# Editing a nanobody against a DUF4810 protein

The target was a DUF4810 domain-containing protein from Gammaproteobacteria, possibly a single domain of it. Its site was mostly helical, with hydrophobic patches set among glutamates and lysines.

Target sequence: MKRITLIALAISTLSGCVNVSESGYYWGDYSHSYYSYLQEPSKENISEHYEVLMSIVETSDIEKLKVPAGIYAELGYMHSKKGEYDAAIAFYNKEIELYPESTVLIGTLIKQLKEQTPTNQVTETNEQQS

Starting nanobody: EVQLVESGGGLVQPGGSLRLSCAASGVIIYTYDIGWFRQAPGKGREFVATHDSGIVDDRTNYADSVKGRFTISRDNAGNSVYLQMNSLRAEDTAVYYCLFTRTSRYYPGLTRDYWGQGTQVTVSS

In silico complex, binder last:
Amino acid sequence: MKRITLIALAISTLSGCVNVSESGYYWGDYSHSYYSYLQEPSKENISEHYEVLMSIVETSDIEKLKVPAGIYAELGYMHSKKGEYDAAIAFYNKEIELYPESTVLIGTLIKQLKEQTPTNQVTETNEQQS
Amino acid sequence: EVQLVESGGGLVQPGGSLRLSCAASGVIIYTYDIGWFRQAPGKGREFVATHDSGIVDDRTNYADSVKGRFTISRDNAGNSVYLQMNSLRAEDTAVYYCLFTRTSRYYPGLTRDYWGQGTQVTVSS
């Protein structure tokens, strides 16, 4: 099946259609997807929760809202579970940048990932190309 | 800001090989579906290969014309995407473009597409 990707911009979506908490955060379906993910971490529930987390990031960017604390950290964790350590670290760094009070905790997670991947200390070489 | 830079094109004889690279900056490439497309002179841009990133599973797809000859991959560092092209034929001559694409699940029709500038591949005896 050929995928034809078009750039589609929904210009009128900014008129306040998004549900925002009293503290000014967009959470979308977070409560439902998180509960389902914890109760049964099936492939479907993992994928659903990931897409909810990504939607929080994407919607917050469009609506010029701050991403809630913990969202980037959860994204980092999910990528680390897949073994995508560079993505995990990139998301963890976004959490620290946005919430510096998390630096010690998140920094520990980053250190643990770097200790698990000694072959990834090589800077953009062809040694690991597939 | 997101930038994609293709490289690795050139002139090669039929039956030869090339490895195209697409270096990304300003993006976490693991959150995108990744593709290679090509455009021959006088033709529209056509699909070559994709790597669909899923948080659980990845999938690759190829155009029928390149199956078994081309392989899409990405490096362990997550900064670059590759297209290994083997057994090249004259009809593979084109400008090759990488694409990073993500469609929002909760804003249907909101798609973020980033295209590279293209790299020329010429297969000629």

Numbering is sequential along each chain, not by an antibody scheme. All structures and outcomes here were computed, and none was tested at the bench.

Initially, the nanobody's CDR1 lay against target Ala87 and Phe91, CDR2 spanned target Lys43 to Lys82, and CDR3 followed the acidic helix carrying target Glu51 and Glu58.

## Design 1: G54D

Gly54 in CDR2 made a backbone hydrogen bond to target Lys82. Against the target, the G54D variant was predicted to perform better than the start, and it became the running best. The pose shifted, and Asp54 kept that bond while adding one to target Ser47, which probably helped anchor the loop.

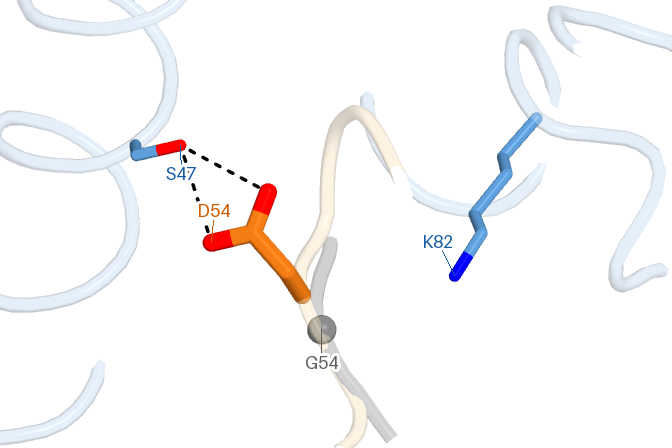
G54D with target Ser47 and Lys82, showing the old side chain in gray, the new in orange and target residues in blue. These views use one predicted model apiece and draw its polar contacts as dashes; some don't hold up in repeat predictions, and the text doesn't count them.

## Design 2: I55E

Ile55 in CDR2 nestled among target Ile46, Tyr50, Met78 and His79. What I55E did, basically, was sharply reduce predicted binding. No reliable pose emerged, probably because burying a carboxylate in so hydrophobic a patch is costly.

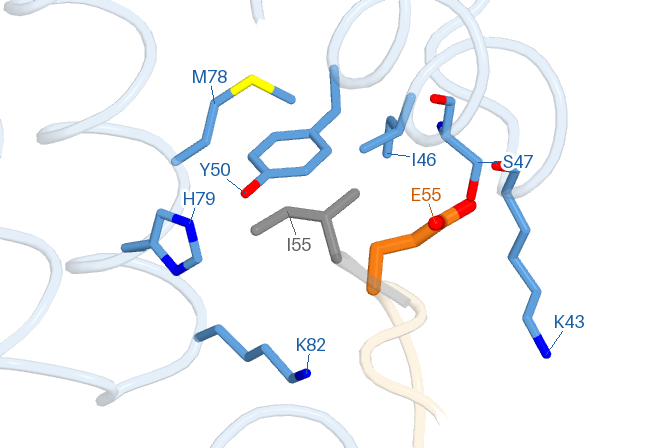
I55E laid onto the earlier pose, with target Ile46, Tyr50, Met78 and His79.

## Design 3: R102G

Arg102 in CDR3 formed salt bridges with target Glu51 and Glu58 and leaned on Met54. What R102G produced was far weaker predicted binding. The nanobody could not be placed with confidence. Glycine removed the charge pairing and packing, and may also have loosened the loop.

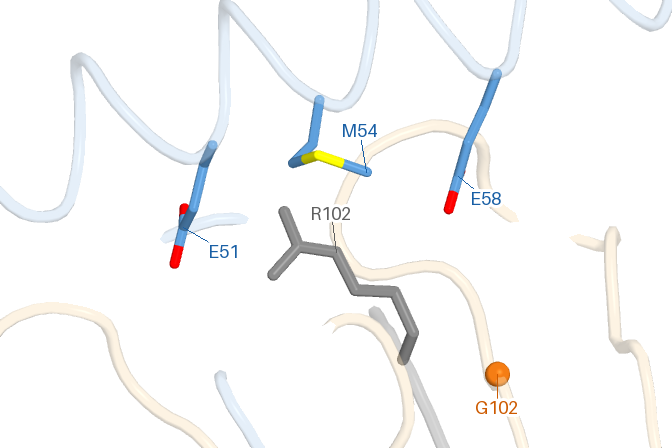
R102G with target Glu51, Met54 and Glu58.

## Design 4: Y30F and D54G

Tyr30 in CDR1 rested on target Glu84 and Ala87, while binder Asp54 bonded to target Ser47 and Lys82. The Y30F/D54G mutant looked like a step backward in the model. Phe30 kept the same packing, but Gly54 lost the Ser47 bond, the likelier cause given that it undid the first edit.

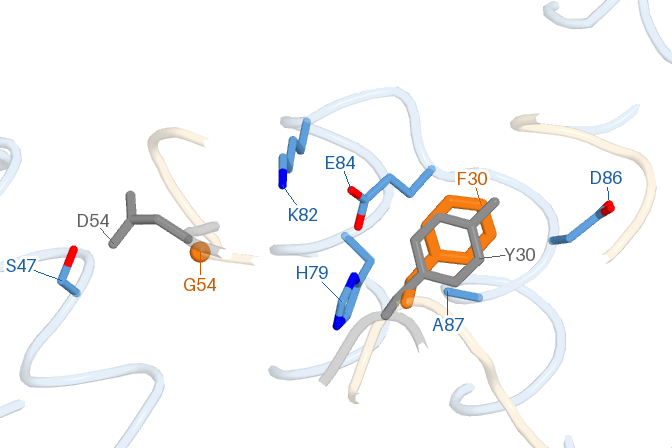
Y30F and D54G with target Ser47, Lys82, Glu84 and Ala87.

## Design 5: I55Q

I55Q put a neutral amide where isoleucine met target Ile46, Tyr50, Met78 and His79. Predicted affinity was greatly diminished versus the running best. Again there was no trustworthy pose, suggesting that the patch needed a nonpolar partner and that charge alone had not explained the glutamate result.

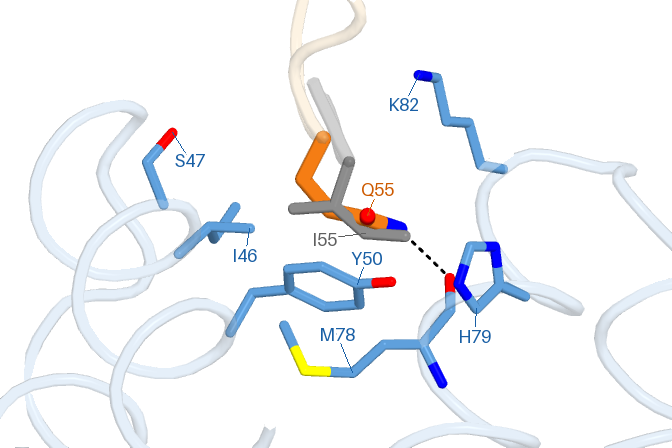
I55Q with target Ile46, Tyr50, Met78 and His79.

## Design 6: Y106T and Y107I

In CDR3, Tyr106 touched target Val52 and Ser55, while Tyr107 lay on target Thr59 and Ile62 and hydrogen-bonded to Glu63. The Y106T/Y107I variant was predicted to perform on par with the running best and was not kept. Thr106 held Ser55 and bonded to Thr59, Ile107 only grazed Ile62, and binder Ser104 lost its bond to target Glu58. The new bond may have offset the losses.

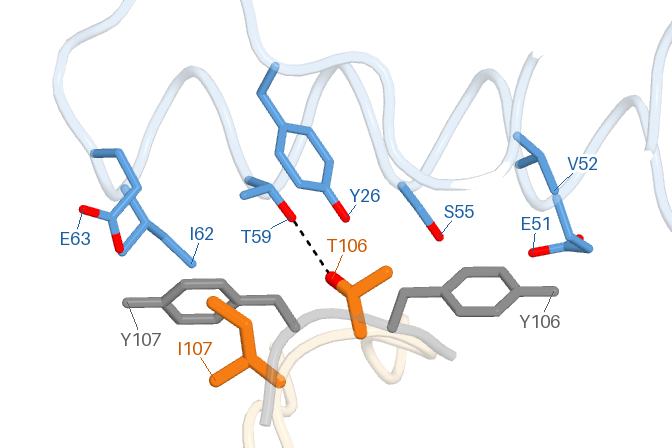
Y106T and Y107I with target Val52, Ser55, Thr59, Ile62 and Glu63.

## Design 7: S104K and Y106M

Binder Ser104 hydrogen-bonded to target Glu58, and Tyr106 sat against target Val52 and Ser55. What S104K and Y106M did together was reduce modelled binding. Lys104 merely brushed target Glu51, Met106 kept only Val52, and neighboring CDR3 contacts rearranged. The lysine apparently found no salt bridge, though neither edit could be blamed alone.

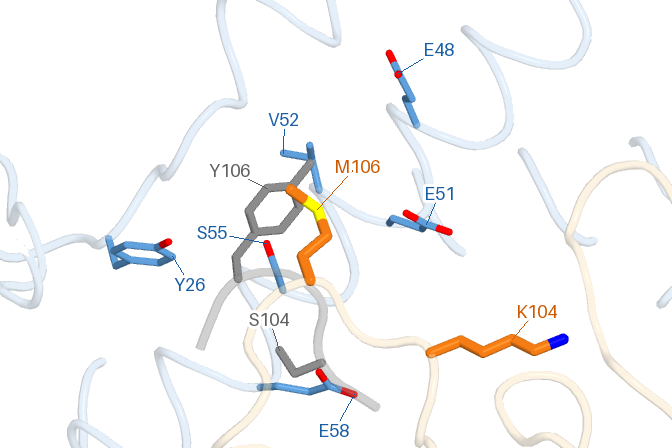
S104K and Y106M with target Glu51, Val52, Ser55 and Glu58.

## Design 8: S104W

S104W replaced only the serine bonded to target Glu58. It produced tighter predicted binding and was carried forward. Trp104 spread across target Glu51, Met54, Ser55 and Glu58, its broad ring probably burying enough helix surface to outweigh the lost bond. The pose shifted: binder Arg105 and Tyr106 gained backbone hydrogen bonds to target Glu51, which lost its salt bridge to binder Arg102.

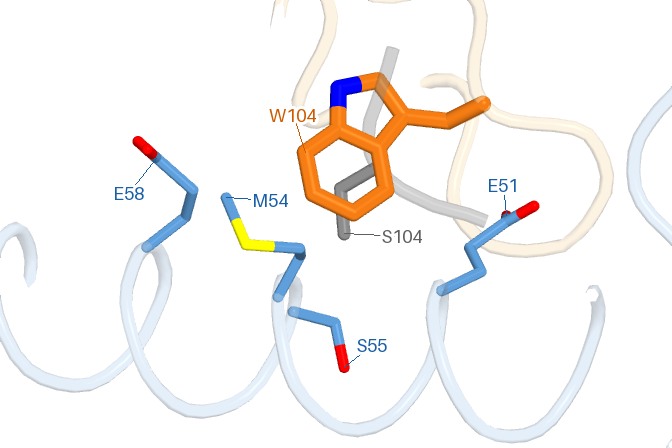
S104W with target Glu51, Met54, Ser55 and Glu58, the old binder laid onto the new pose.

## Design 9: D52E and G109R

Neither Asp52 in CDR2 nor Gly109 in CDR3 had a lasting contact with the target. The D52E/G109R mutant looked like an improvement in the prediction, and both edits were kept. Neither new residue engaged the target steadily, so the contacts did not explain the gain.

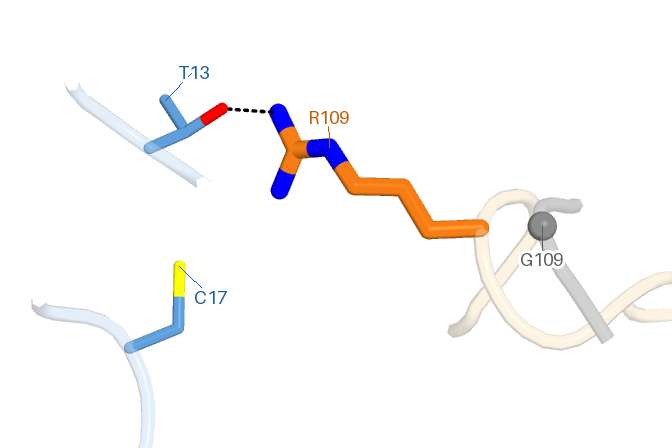
G109R with target Thr13 and Cys17.

## Design 10: D58E and R112D

Asp58 in CDR2 paired with target Lys82, close to the like-charged Glu84, while Arg112 in CDR3 grazed target Ile62. With D58E and R112D, computed affinity fell far below the running best. In a shifted pose, binder Glu58 kept the salt bridge, but Asp112 sat near the target's Glu58. Repulsion there was a plausible cause, though the edits were not separated.

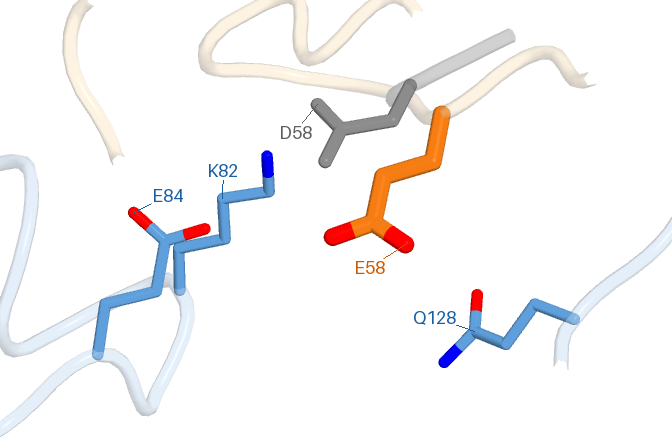
D58E with target Lys82, Glu84 and Gln128.

## Design 11: Y30G

Y30G removed the CDR1 ring lying on target Glu84 and Ala87. The variant was predicted to perform about as well as the running best, which stayed unchanged. Gly30 scarcely reached target His79 and Glu84, while framework Ala77 gained a backbone hydrogen bond to target Asp86. The ring seemed dispensable.

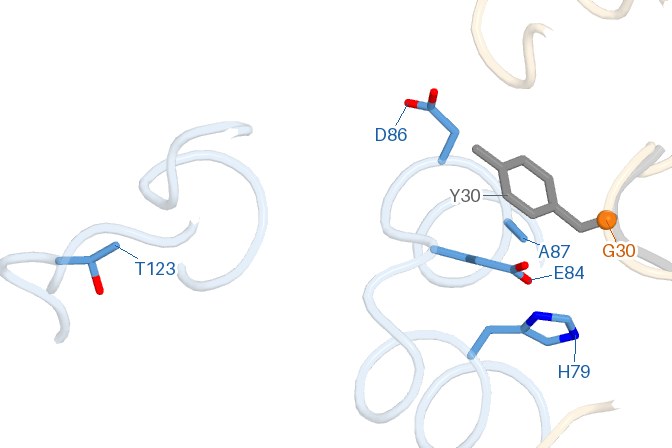
Y30G with target His79, Glu84, Asp86 and Ala87.

## Design 12: Y30G and R112K

Binder Tyr30 still rested on target Glu84 and Ala87, and Arg112 skimmed target Ile62. What Y30G and R112K did was leave predicted binding about as it was, and neither was retained. Gly30 behaved as before, and Lys112 had no stable contact. Binder Ile28 reached target Lys94, and Arg105 paired with target Glu44. Keeping position 112 positive may have made that swap tolerable.

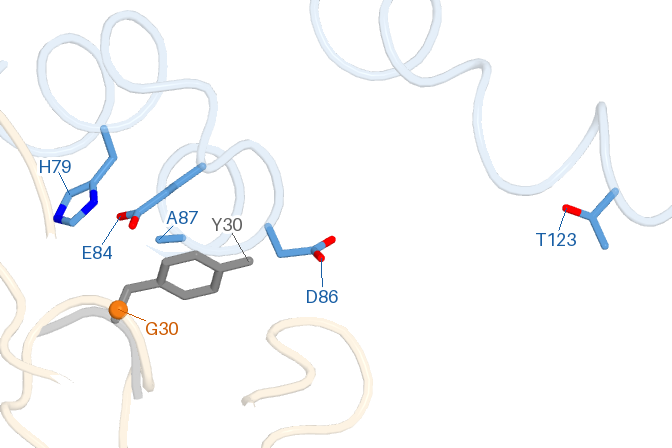
Y30G with target His79, Glu84, Asp86 and Ala87.

## Design 13: D54L and R105G

Binder Asp54 bonded to target Ser47 and Lys82, and Arg105 made a backbone bond to target Glu51. What D54L and R105G produced was much weaker modelled binding. The backbone bonds survived, but the pose shifted, the Ser47 bond vanished, and binder Asp57 lost its salt bridge to target Lys43. A loosened CDR2 and less positive charge beside the acidic helix could both have contributed.

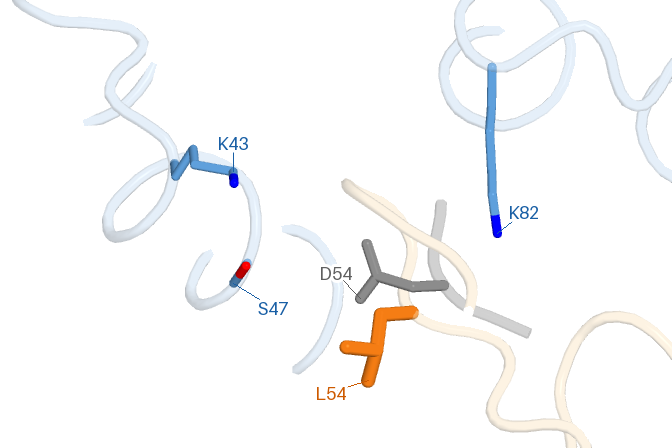
D54L with target Lys43, Ser47 and Lys82.

## Design 14: T103I and Y107L

In CDR3, Thr103 brushed target Glu51, while Tyr107 now hydrogen-bonded to target Asp29 and covered Glu51, Val52 and Ser55. In the model, the T103I/Y107L mutant looked like a step backward. Ile103 still only brushed Glu51. Leu107 gained a backbone bond there but lost Asp29 and Ser55, making it the likelier, though unproven, cause.

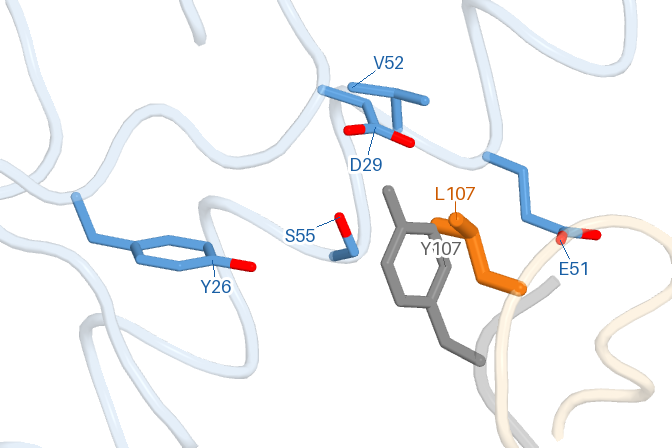
Y107L with target Asp29, Glu51, Val52 and Ser55.

## Design 15: Y30H and I55R

Binder Tyr30 touched target Glu84 and Ala87, and Ile55 occupied the patch around target Tyr50. With Y30H and I55R, predicted affinity was severely diminished. The nanobody adopted a different pose, with His30 bonded to target Thr59 and Arg55 paired with target Asp61. Since position 30 had tolerated glycine, another polar residue at 55 was the main suspect.

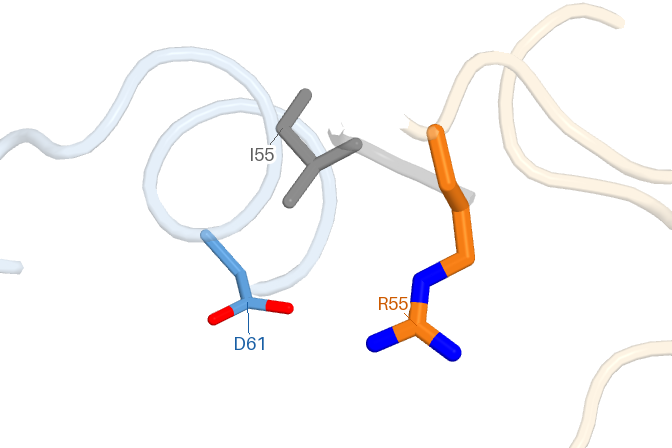
I55R with target Asp61, the old binder laid onto the new pose.

## Design 16: Y106L

Binder Tyr106 lay against target Glu48 and Glu51, with a backbone bond to the latter. The Y106L variant performed on par with the running best in the prediction and was not adopted. Leucine reproduced those contacts, suggesting that they needed no aromatic ring.

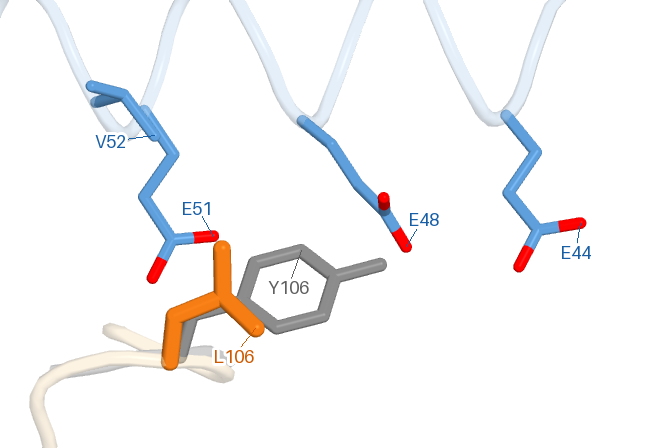
Y106L with target Glu48 and Glu51.

## Design 17: D54S and R112E

Binder Asp54 bonded to target Ser47 and Lys82, and Arg112 lightly touched target Ile62. What D54S and R112E did was greatly reduce expected binding. Ser54 lost the Ser47 bond, and Glu112 sat near target Glu58. The pose shifted, breaking that glutamate's salt bridge to binder Arg102. Both repulsion and the lost CDR2 bond may have mattered.

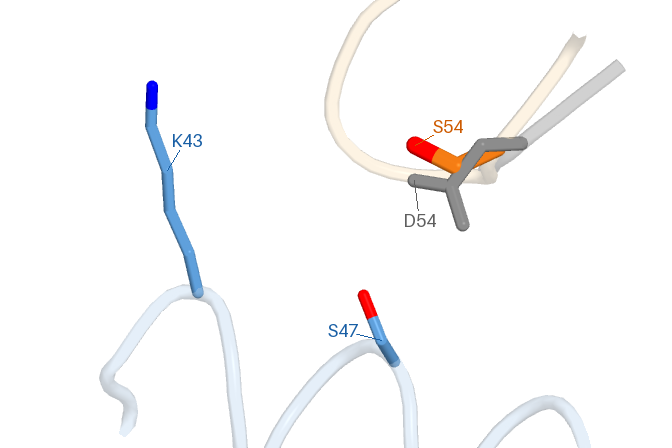
D54S with target Lys43 and Ser47.

## The final design: D52E, G54D, S104W and G109R

Design 9 was the best overall, with a confidently modelled interface and far better predicted binding than the start.

Final sequence: EVQLVESGGGLVQPGGSLRLSCAASGVIIYTYDIGWFRQAPGKGREFVATHESDIVDDRTNYADSVKGRFTISRDNAGNSVYLQMNSLRAEDTAVYYCLFTRTWRYYPRLTRDYWGQGTQVTVSS

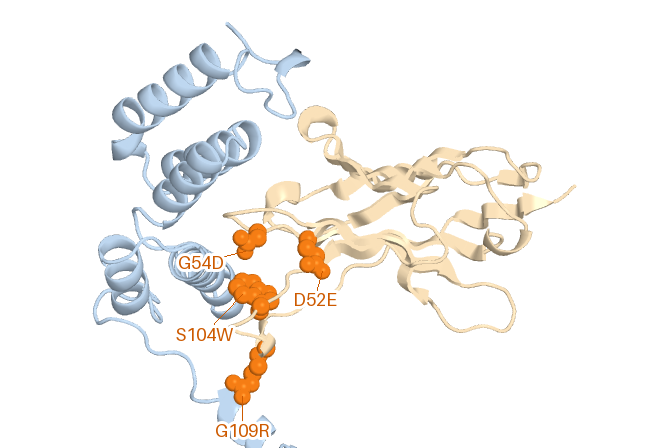
The final complex, with the target pale blue, the binder pale orange and side chains that differ from the start as orange spheres.

## What this target wants

In CDR2, the predictions favored a hydrophobic Ile55 against target Ile46, Tyr50, Met78 and His79. Acidic residues surrounded it: Asp54 bonded to target Ser47, while Asp57 and Asp58 paired with target Lys43 and Lys82.

In CDR3, they favored a positive Arg102 facing target Glu58, a broad aromatic Trp104 across the helix and, in the final pose, probably Tyr107 reaching target Asp29. Binder Glu52 and Arg109 helped as a pair for no evident structural reason, while positions 30 and 106 tolerated smaller side chains.

The predictions argued against polar or charged residues at binder position 55 and glycine at 102. With less certainty, because those edits came in pairs, they also disfavored leucine or serine at 54 and an acidic residue at 112, beside target Glu58.